The target is a bacterial DUF3223 domain-containing protein: MARGRPVILKTRSFDKKGDASKYFAEMLNRYRPGETVSEEDALDLASLLERHPESVEKIGDGIHHFEVQAADYATQCFRVVRLDGTWDKFSYHTCISTEPALVD

The starting binder is a nanobody, numbered sequentially along its chain: EVQLVESGGGLVQPGGSLRLSCAASGFTISSYSMSWVRQAPGKGLEWIGTINRIGMIYYNPSLKSLVTISRDNSKNTLYLQMNSLRAEDTATYYCAASTGIVGVRSISYLEYWGQGTTVTVSS

Structure prediction before any mutation:
């Protein structure tokens, strides 16, 4: 099985996808819906969001900050808040599962 | 207090290369999103690219193959490397900074600006 490939972000690296999933699940669970993600955590999220297949659309003209919002079934998810005040939600699972481009 | 000073402009032949520098004082460039912008004679401002606080770089897609942005945090200096220069690259080149957390992909949120350095691409 070719599972457990590393996840390499500019801010930190994980030996396998499961480690990254645990890290971001624990990060998310430190917040309640409506809360703003700390500056330190935001750096990790920005690096992660660049992996998203829709990263260009989600980032737009730039990232101001991140928040946590309520989701279905009493769960929660991250949202990116853009410089123009608009926002979009995203799944950290999608960011982790997506392989970065082979340009490097 | 806050200053951005571009340098390295001048006359260059078509096909040539040039590296511009932007020296910052009064703030630490690694705490800001830093951008390069240019303005050709008689034209509007054109965003070139931005390097954010964590080192991720965004380029204008039309310029991506011609330019490279970097920074040296120890010298508090931002760089723009330009290659394969053409007459249409003649412009005044500015560096600028934004207070945004991650970065800026347009000129709309640029808060601090340098005075510019002029690049002329001519035979």
């Amino acid at each position: 099985m070719a599972r457990g490939r590393p996840v390499i972000l500019k801010t930190r690296s994980f030996d396998k996808k499961g480690d990254a999933s645990k890290y971001f699940a624990e990060m998310l669970n430190r917040y309640r819906p409506g809360e703003t993600v700390s500056e330190e955590d935001a750096l990790d999220l920005a690096s992660l969001l660049e992996r998203h297949p829709e990263s260009v659309e989600k980032i737009g003209d730039g990232i101001h900050h991140f928040e946590v919002q309520a989701a279905d079934y009493a769960t929660q998810c991250f949202r990116v808040v853009r410089l123009d005040g608009t926002w979009d939600k995203f799944s950290y699972h999608t960011c982790i599962s997506t392989e970065p481009a082979l340009v490097d | 207090e806050v200053q951005l000073v571009e340098s390295g402009g001048g006359l260059v032949q078509p096909g040539g290369s040039l590296r511009l520098s932007c020296a910052a004082s009064g703030f630490t460039i690694s705490s800001y999103s830093m951008s390069w912008v240019r303005q050709a004679p008689g034209k509007g401002l054109e965003w070139i690219g931005t390097i954010n606080r964590i080192g991720m770089i965004y380029y204008n897609p039309s310029l991506k193959s011609l330019v490279t942005i970097s920074r040296d945090n120890s010298k508090n200096t931002l760089y723009l490397q330009m290659n394969s220069l053409r007459a249409e690259d003649t412009a005044t080149y500015y560096c600028a900074a934004s207070t945004g957390i991650v970065g800026v992909r347009s000129i709309s949120y640029l808060e601090y600006w340098g005075q510019g350095t002029t690049v002329t691409v001519s035979s």

All structures and binding outcomes here are computational predictions, and none has been measured.

Q: What happens with proline in place of Val104, in the binder's CDR3 loop?

A: The design ranks higher and becomes the parent, the best design so far, on which the next replacement is made. Both residues rest against the target's Leu83, so the difference lies nearby. Binder Ile101 gains packing against target Ala42 and Leu43 and a backbone hydrogen bond to Ile63, while binder Arg105 leaves target Ile59. Proline restricts the backbone and may settle the loop into a better shape.

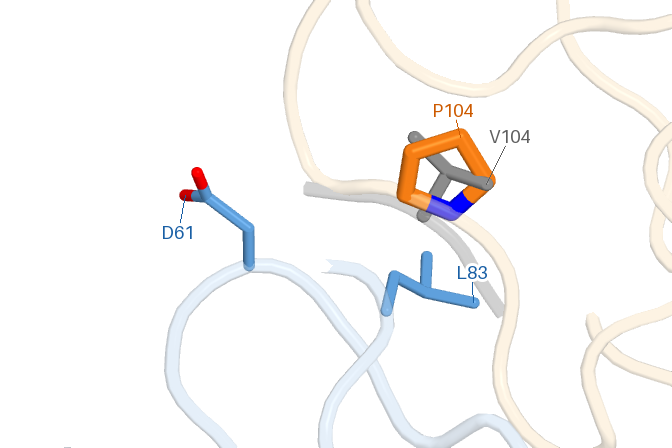
Proline (orange) in place of Val104 (gray), with target Asp61 and Leu83 in blue. Here and below, any dashes link polar atoms that lie close in one sampled model; the text follows the consensus of the predictions, so the two can differ.

Q: How does valine fare in place of Tyr109, further along CDR3?

A: It ranks far lower, and the parent stays. Tyrosine lies against Leu83 and Asp84 in a target loop, whereas with valine the binder cannot be placed reliably. A short side chain probably cannot cover the surface that the aromatic ring does.

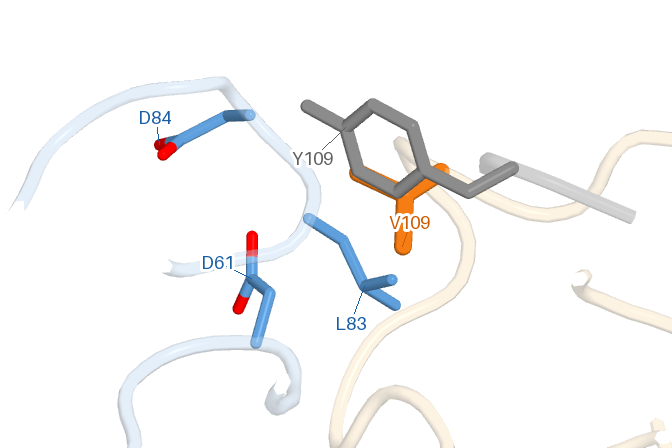
Valine in place of Tyr109, with target Asp61, Leu83 and Asp84.

Q: What about serine in place of Met56, in the binder's CDR2?

A: This round ranks higher, and serine is carried forward. Methionine lies against the target's Lys10 and Glu50, while serine donates a hydrogen bond to Glu50. Binder Arg53 also gains packing on target Glu39, and binder Ile101 on target Ile63. A small hydroxyl group seems to suit this charged spot better than a long nonpolar chain.

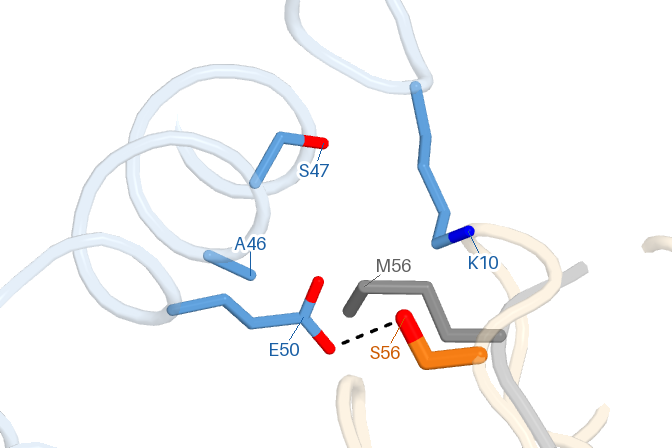
Serine in place of Met56, with target Lys10, Ala46, Ser47 and Glu50.

Q: Suppose CDR3 has asparagine in place of Pro104. What follows?

A: The variant ranks lower, so proline remains. Asparagine still meets the target's Leu83, but binder Ile101 loses its contact with target Leu43. This suggests that position 104 matters through its effect on the loop more than through touching Leu83.

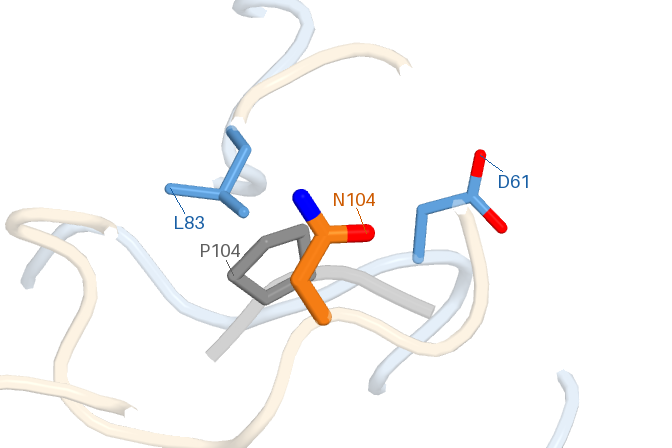
Asparagine in place of Pro104, with target Asp61 and Leu83.

Q: What does lysine do in place of Ile54, in CDR2?

A: It ranks far below the parent and is dropped. Isoleucine nestles against the target's Thr11 and the helix residues Leu43, Ala46 and Ser47. The lysine variant yields no dependable bound structure. A likely reason is that this uncharged patch offers nothing to repay the cost of taking a charged group out of water.

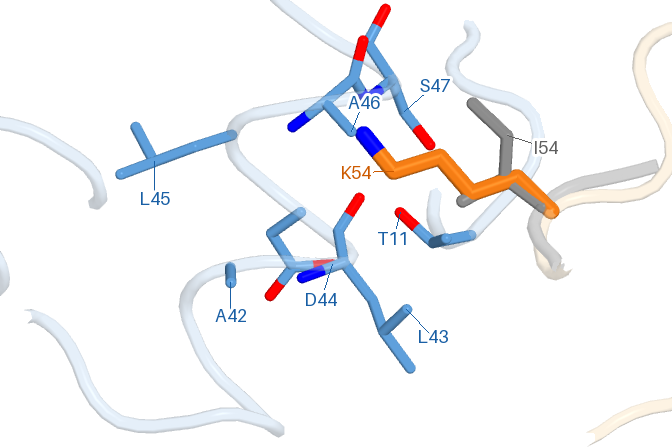
Lysine in place of Ile54, laid onto the parent's pose, with target Thr11 and Ala42 through Ser47.

Q: And histidine in place of Tyr58, also in CDR2?

A: The ranking is about the same, and the parent keeps tyrosine. Its hydrogen bond to the target's Glu50 disappears in the variant, and histidine finds no lasting partner. Meanwhile binder Ile101 gains contact with target His64 and loses Leu43. The tyrosine bond appears dispensable, perhaps because binder Ser56 also engages Glu50.

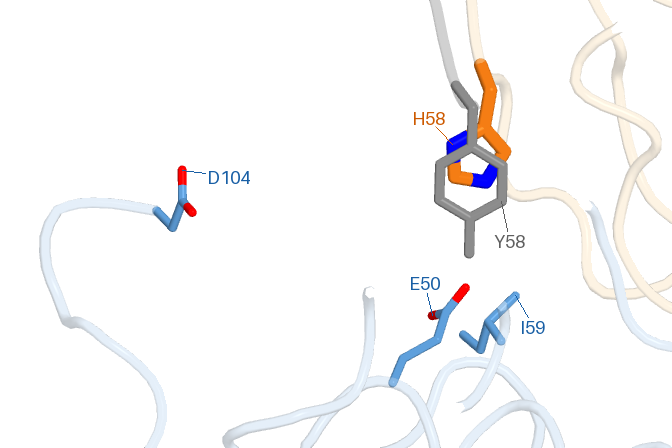
Histidine in place of Tyr58, with the target's Glu50, Ile59 and Asp104.

Q: How does the design respond to aspartate in place of Gly100, in CDR3?

A: It ranks far lower, so glycine stays. Glycine only grazes the target's Ile63 and Leu83. Aspartate presses against Leu83, and binder Tyr109 loses its contact with target Asp84. The replacement plausibly crowds the site and puts a negative charge beside nonpolar side chains.

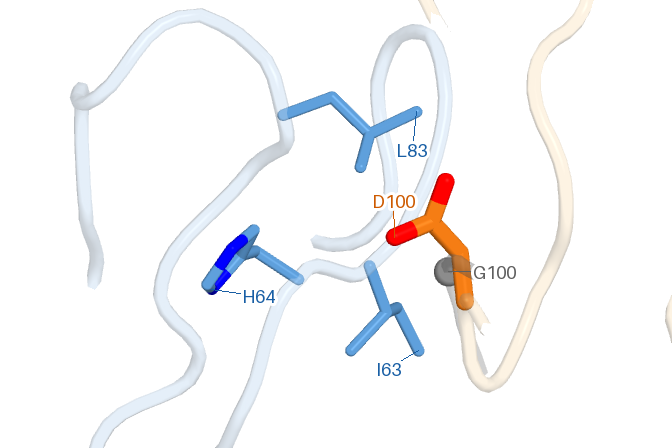
Aspartate in place of Gly100, with target Ile63, His64 and Leu83.

Q: What comes of methionine in place of Val102, in the same loop?

A: A higher ranking makes this the new parent. Valine touches only the target's Ile63. Methionine keeps both that packing and the backbone hydrogen bond to Ile63, and also reaches Glu50 and Ile59. Next door, binder Ile101 gains packing and a backbone hydrogen bond with target His64, although binder Arg105 loses its backbone-to-backbone bond with target Asp61. The longer side chain seems to fill space between the target's helices and strand.

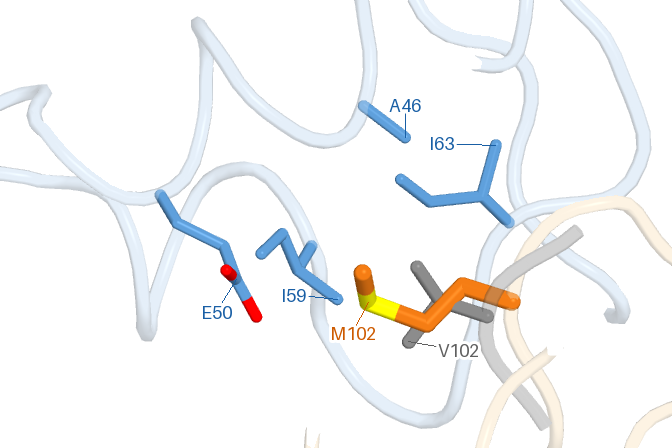
Methionine in place of Val102, with target Ala46, Glu50, Ile59 and Ile63.

Q: Where does aspartate in place of Ser106, in CDR3, leave the design?

A: It ranks lower, and serine is retained. Serine forms a hydrogen bond with the target's Asp61, whereas aspartate brings its own negative charge close to that carboxylate. Repulsion is the likely cost. Other contacts shift too: binder Met102 gains target Ala46, but binder Ile101 loses its packing and backbone bond with target His64.

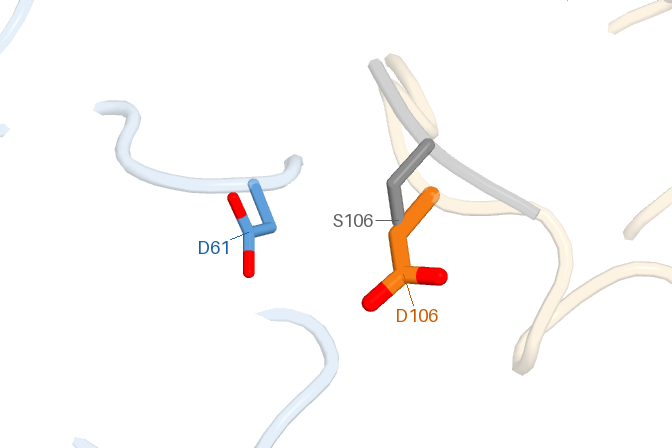
Aspartate in place of Ser106, with target Asp61.

Q: What if CDR2 carries leucine in place of Ile54?

A: The result ranks far lower, and the parent is unchanged. Leucine still touches the target's Leu43, Ala46 and Ser47, but misses Thr11. Over in CDR3, Arg105 and Ser106 lose hydrogen bonds to target Asp61, and Ile101 loses packing on target His64. Leucine and isoleucine have the same size but branch at different carbons, so shape here may govern how the whole binder sits.

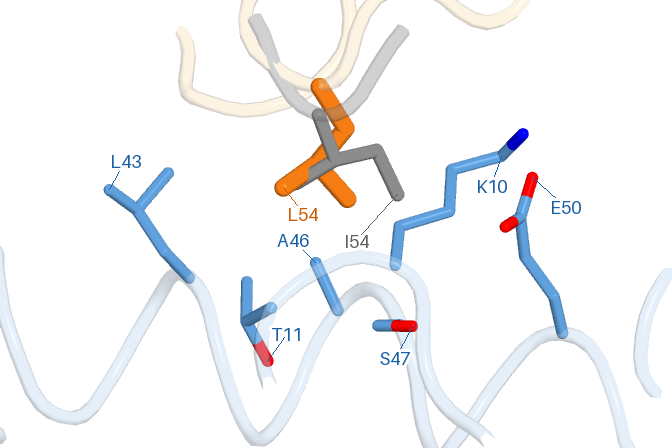
Leucine in place of Ile54, with target Lys10, Thr11, Leu43, Ala46, Ser47 and Glu50.

Q: What is the effect of glycine in place of Arg53, in CDR2?

A: This replacement ranks far lower and is not kept. Arginine forms a salt bridge with the target's Glu39 and leans on Leu43, while glycine merely brushes Leu43. Binder Ser56 and Tyr58 also lose their hydrogen bonds to target Glu50. Binder Tyr32 picks up a hydrogen bond and packing with Glu39, but apparently cannot stand in for the charge pair.

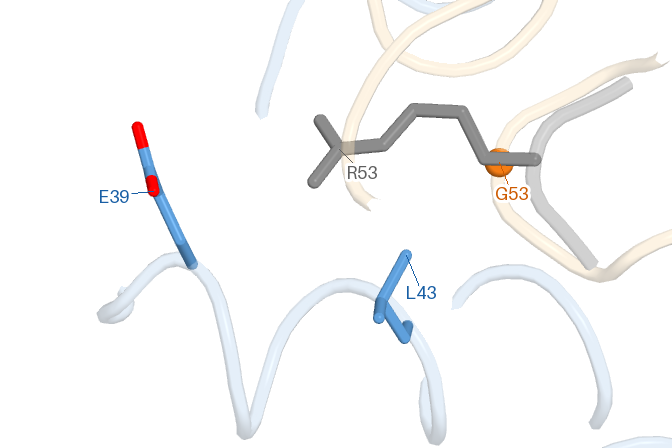
Glycine in place of Arg53, with target Glu39 and Leu43.

Q: How about asparagine in place of Ser56, in CDR2?

A: Asparagine ranks far lower, so serine stays. It preserves the hydrogen bond to the target's Glu50 and adds a hydrogen bond and packing with Lys10, so the local contacts do not explain the fall. Further off, binder Arg105 and Ser106 lose hydrogen bonds to target Asp61. Since methionine also ranks below serine, small size may matter here, with polarity alone being insufficient.

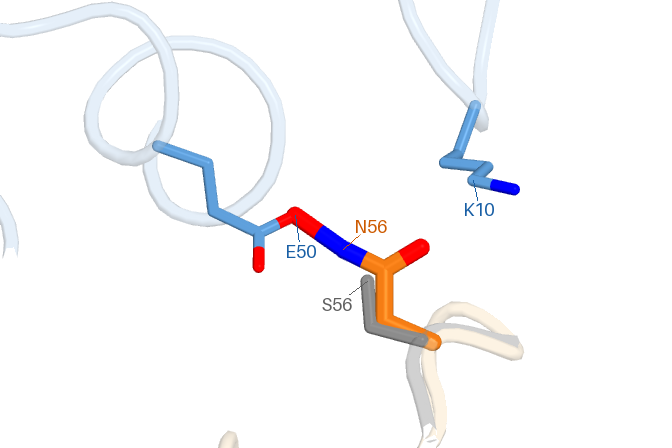
Asparagine in place of Ser56, with target Lys10 and Glu50.

Q: What does a round with isoleucine in place of Met102, in CDR3, show?

A: The two rank roughly level, and methionine remains in the parent. Isoleucine keeps the packing on the target's Ile59 and Ile63 and the backbone bond to Ile63, and touches Ala46 instead of Glu50. Binder Arg53 and Ile101 lose contact with target Leu43, and Ile101 loses its backbone bond to target His64, at little apparent cost. Both methionine and isoleucine reach Ile59, which valine does not, so that nonpolar reach may be what counts.

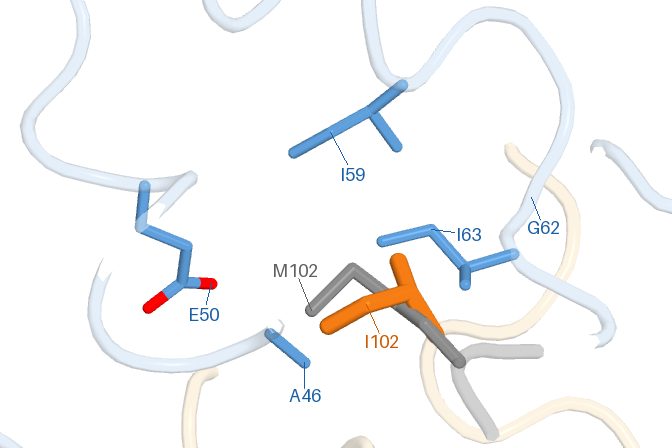
Isoleucine in place of Met102, with target Ala46, Glu50, Ile59, Gly62 and Ile63.

Q: What happens with glycine in place of Pro104, in CDR3?

A: Glycine ranks higher and passes into the parent. Proline's contact with the target's Leu83 gives way to a hydrogen bond between the backbones of glycine and target Asp61. Binder Tyr109 also settles against Asp61, while binder Arg105 loses its backbone hydrogen bond to that residue. Glycine's freedom and lack of a side chain may let the loop lie more comfortably along the target.

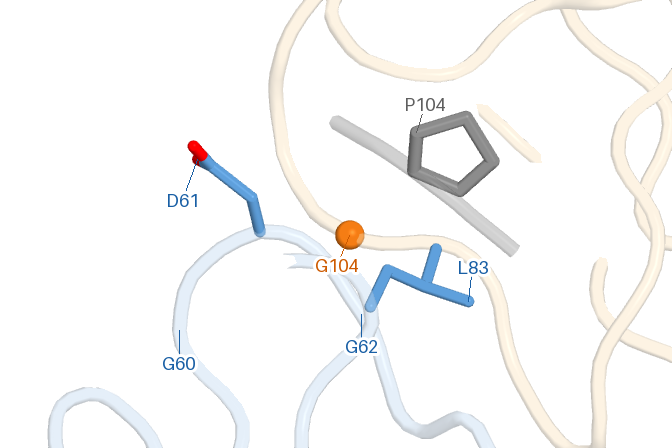
Glycine in place of Pro104, with target Gly60, Asp61, Gly62 and Leu83.

Q: How does valine, the starting residue at this CDR3 position, fare in place of Gly104?

A: It ranks lower, and glycine is kept. Valine retains the backbone bond to the target's Asp61 and adds packing on Asp61 and Gly62. However, binder Ser106 loses its hydrogen bond to Asp61, and binder Tyr109 its packing there. Valine and asparagine have each ranked below proline as well, suggesting that a projecting, branched side chain here disturbs its neighbours.

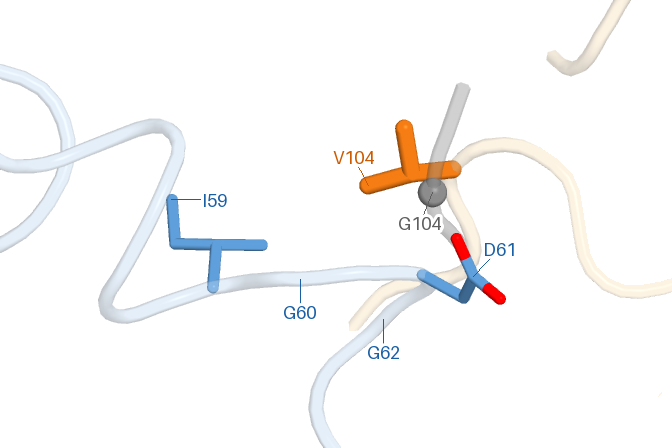
Valine in place of Gly104, with target Ile59, Gly60, Asp61 and Gly62.

Q: What results from glutamate in place of Ile54, in CDR2?

A: The design ranks far lower, and the parent stands. Isoleucine sits against the target's Lys10, Thr11, Leu43, Ala46 and Ser47, while with glutamate the prediction settles on no trustworthy arrangement. Taken with lysine and leucine, this suggests a site that needs both nonpolar character and isoleucine's particular shape.

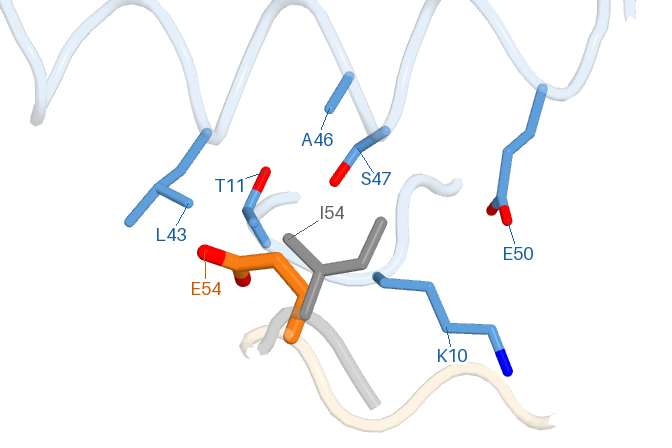
Glutamate in place of Ile54, laid onto the parent's pose, with target Lys10, Thr11, Leu43, Ala46, Ser47 and Glu50.

The best design overall is the parent from round fourteen: EVQLVESGGGLVQPGGSLRLSCAASGFTISSYSMSWVRQAPGKGLEWIGTINRIGSIYYNPSLKSLVTISRDNSKNTLYLQMNSLRAEDTATYYCAASTGIMGGRSISYLEYWGQGTTVTVSS

It carries serine in place of Met56, methionine in place of Val102 and glycine in place of Val104. It ranks far higher than the starting nanobody, and its interface is predicted with confidence.

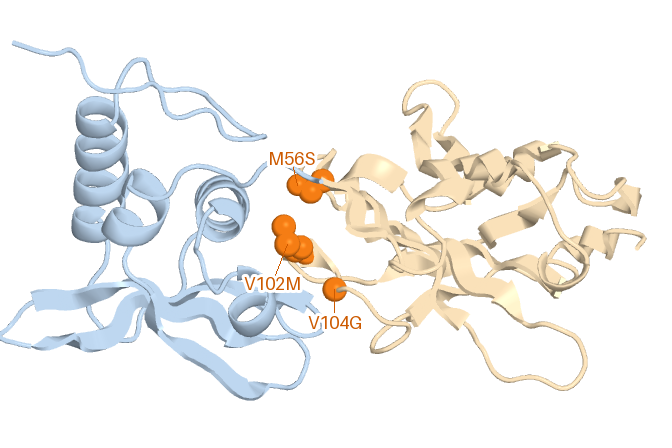
The final complex, with the target in pale blue, the binder in pale orange and the side chains that differ from the start as orange spheres.

What, then, does this target want from a binder? Along the target's helical face from Glu39 to Glu50, the predictions favor a CDR2 with arginine at 53 to pair with Glu39, isoleucine at 54 to fit between Thr11 and the helix, and a small hydrogen bond donor at 56 for Glu50. Position 58 is more forgiving, accepting histidine about as well as tyrosine.

In CDR3, the predictions favor a backbone that bonds to the target's Asp61, Ile63 and His64 through binder positions 101, 102 and 104. That goes with glycine at 100 and 104, the nonpolar packing of Ile101, and methionine or isoleucine at 102 to reach target Ile59. Serine at 106 supplies a neutral partner for target Asp61, and tyrosine at 109 a broad ring for target Leu83 and Asp84.

The predictions disfavor charge or altered branching at binder position 54, aspartate at 100 or 106, larger side chains at 56 or 104, and trimming Arg53 or Tyr109. A replacement can add contacts of its own and still rank lower, so each is best judged by what happens across the whole interface.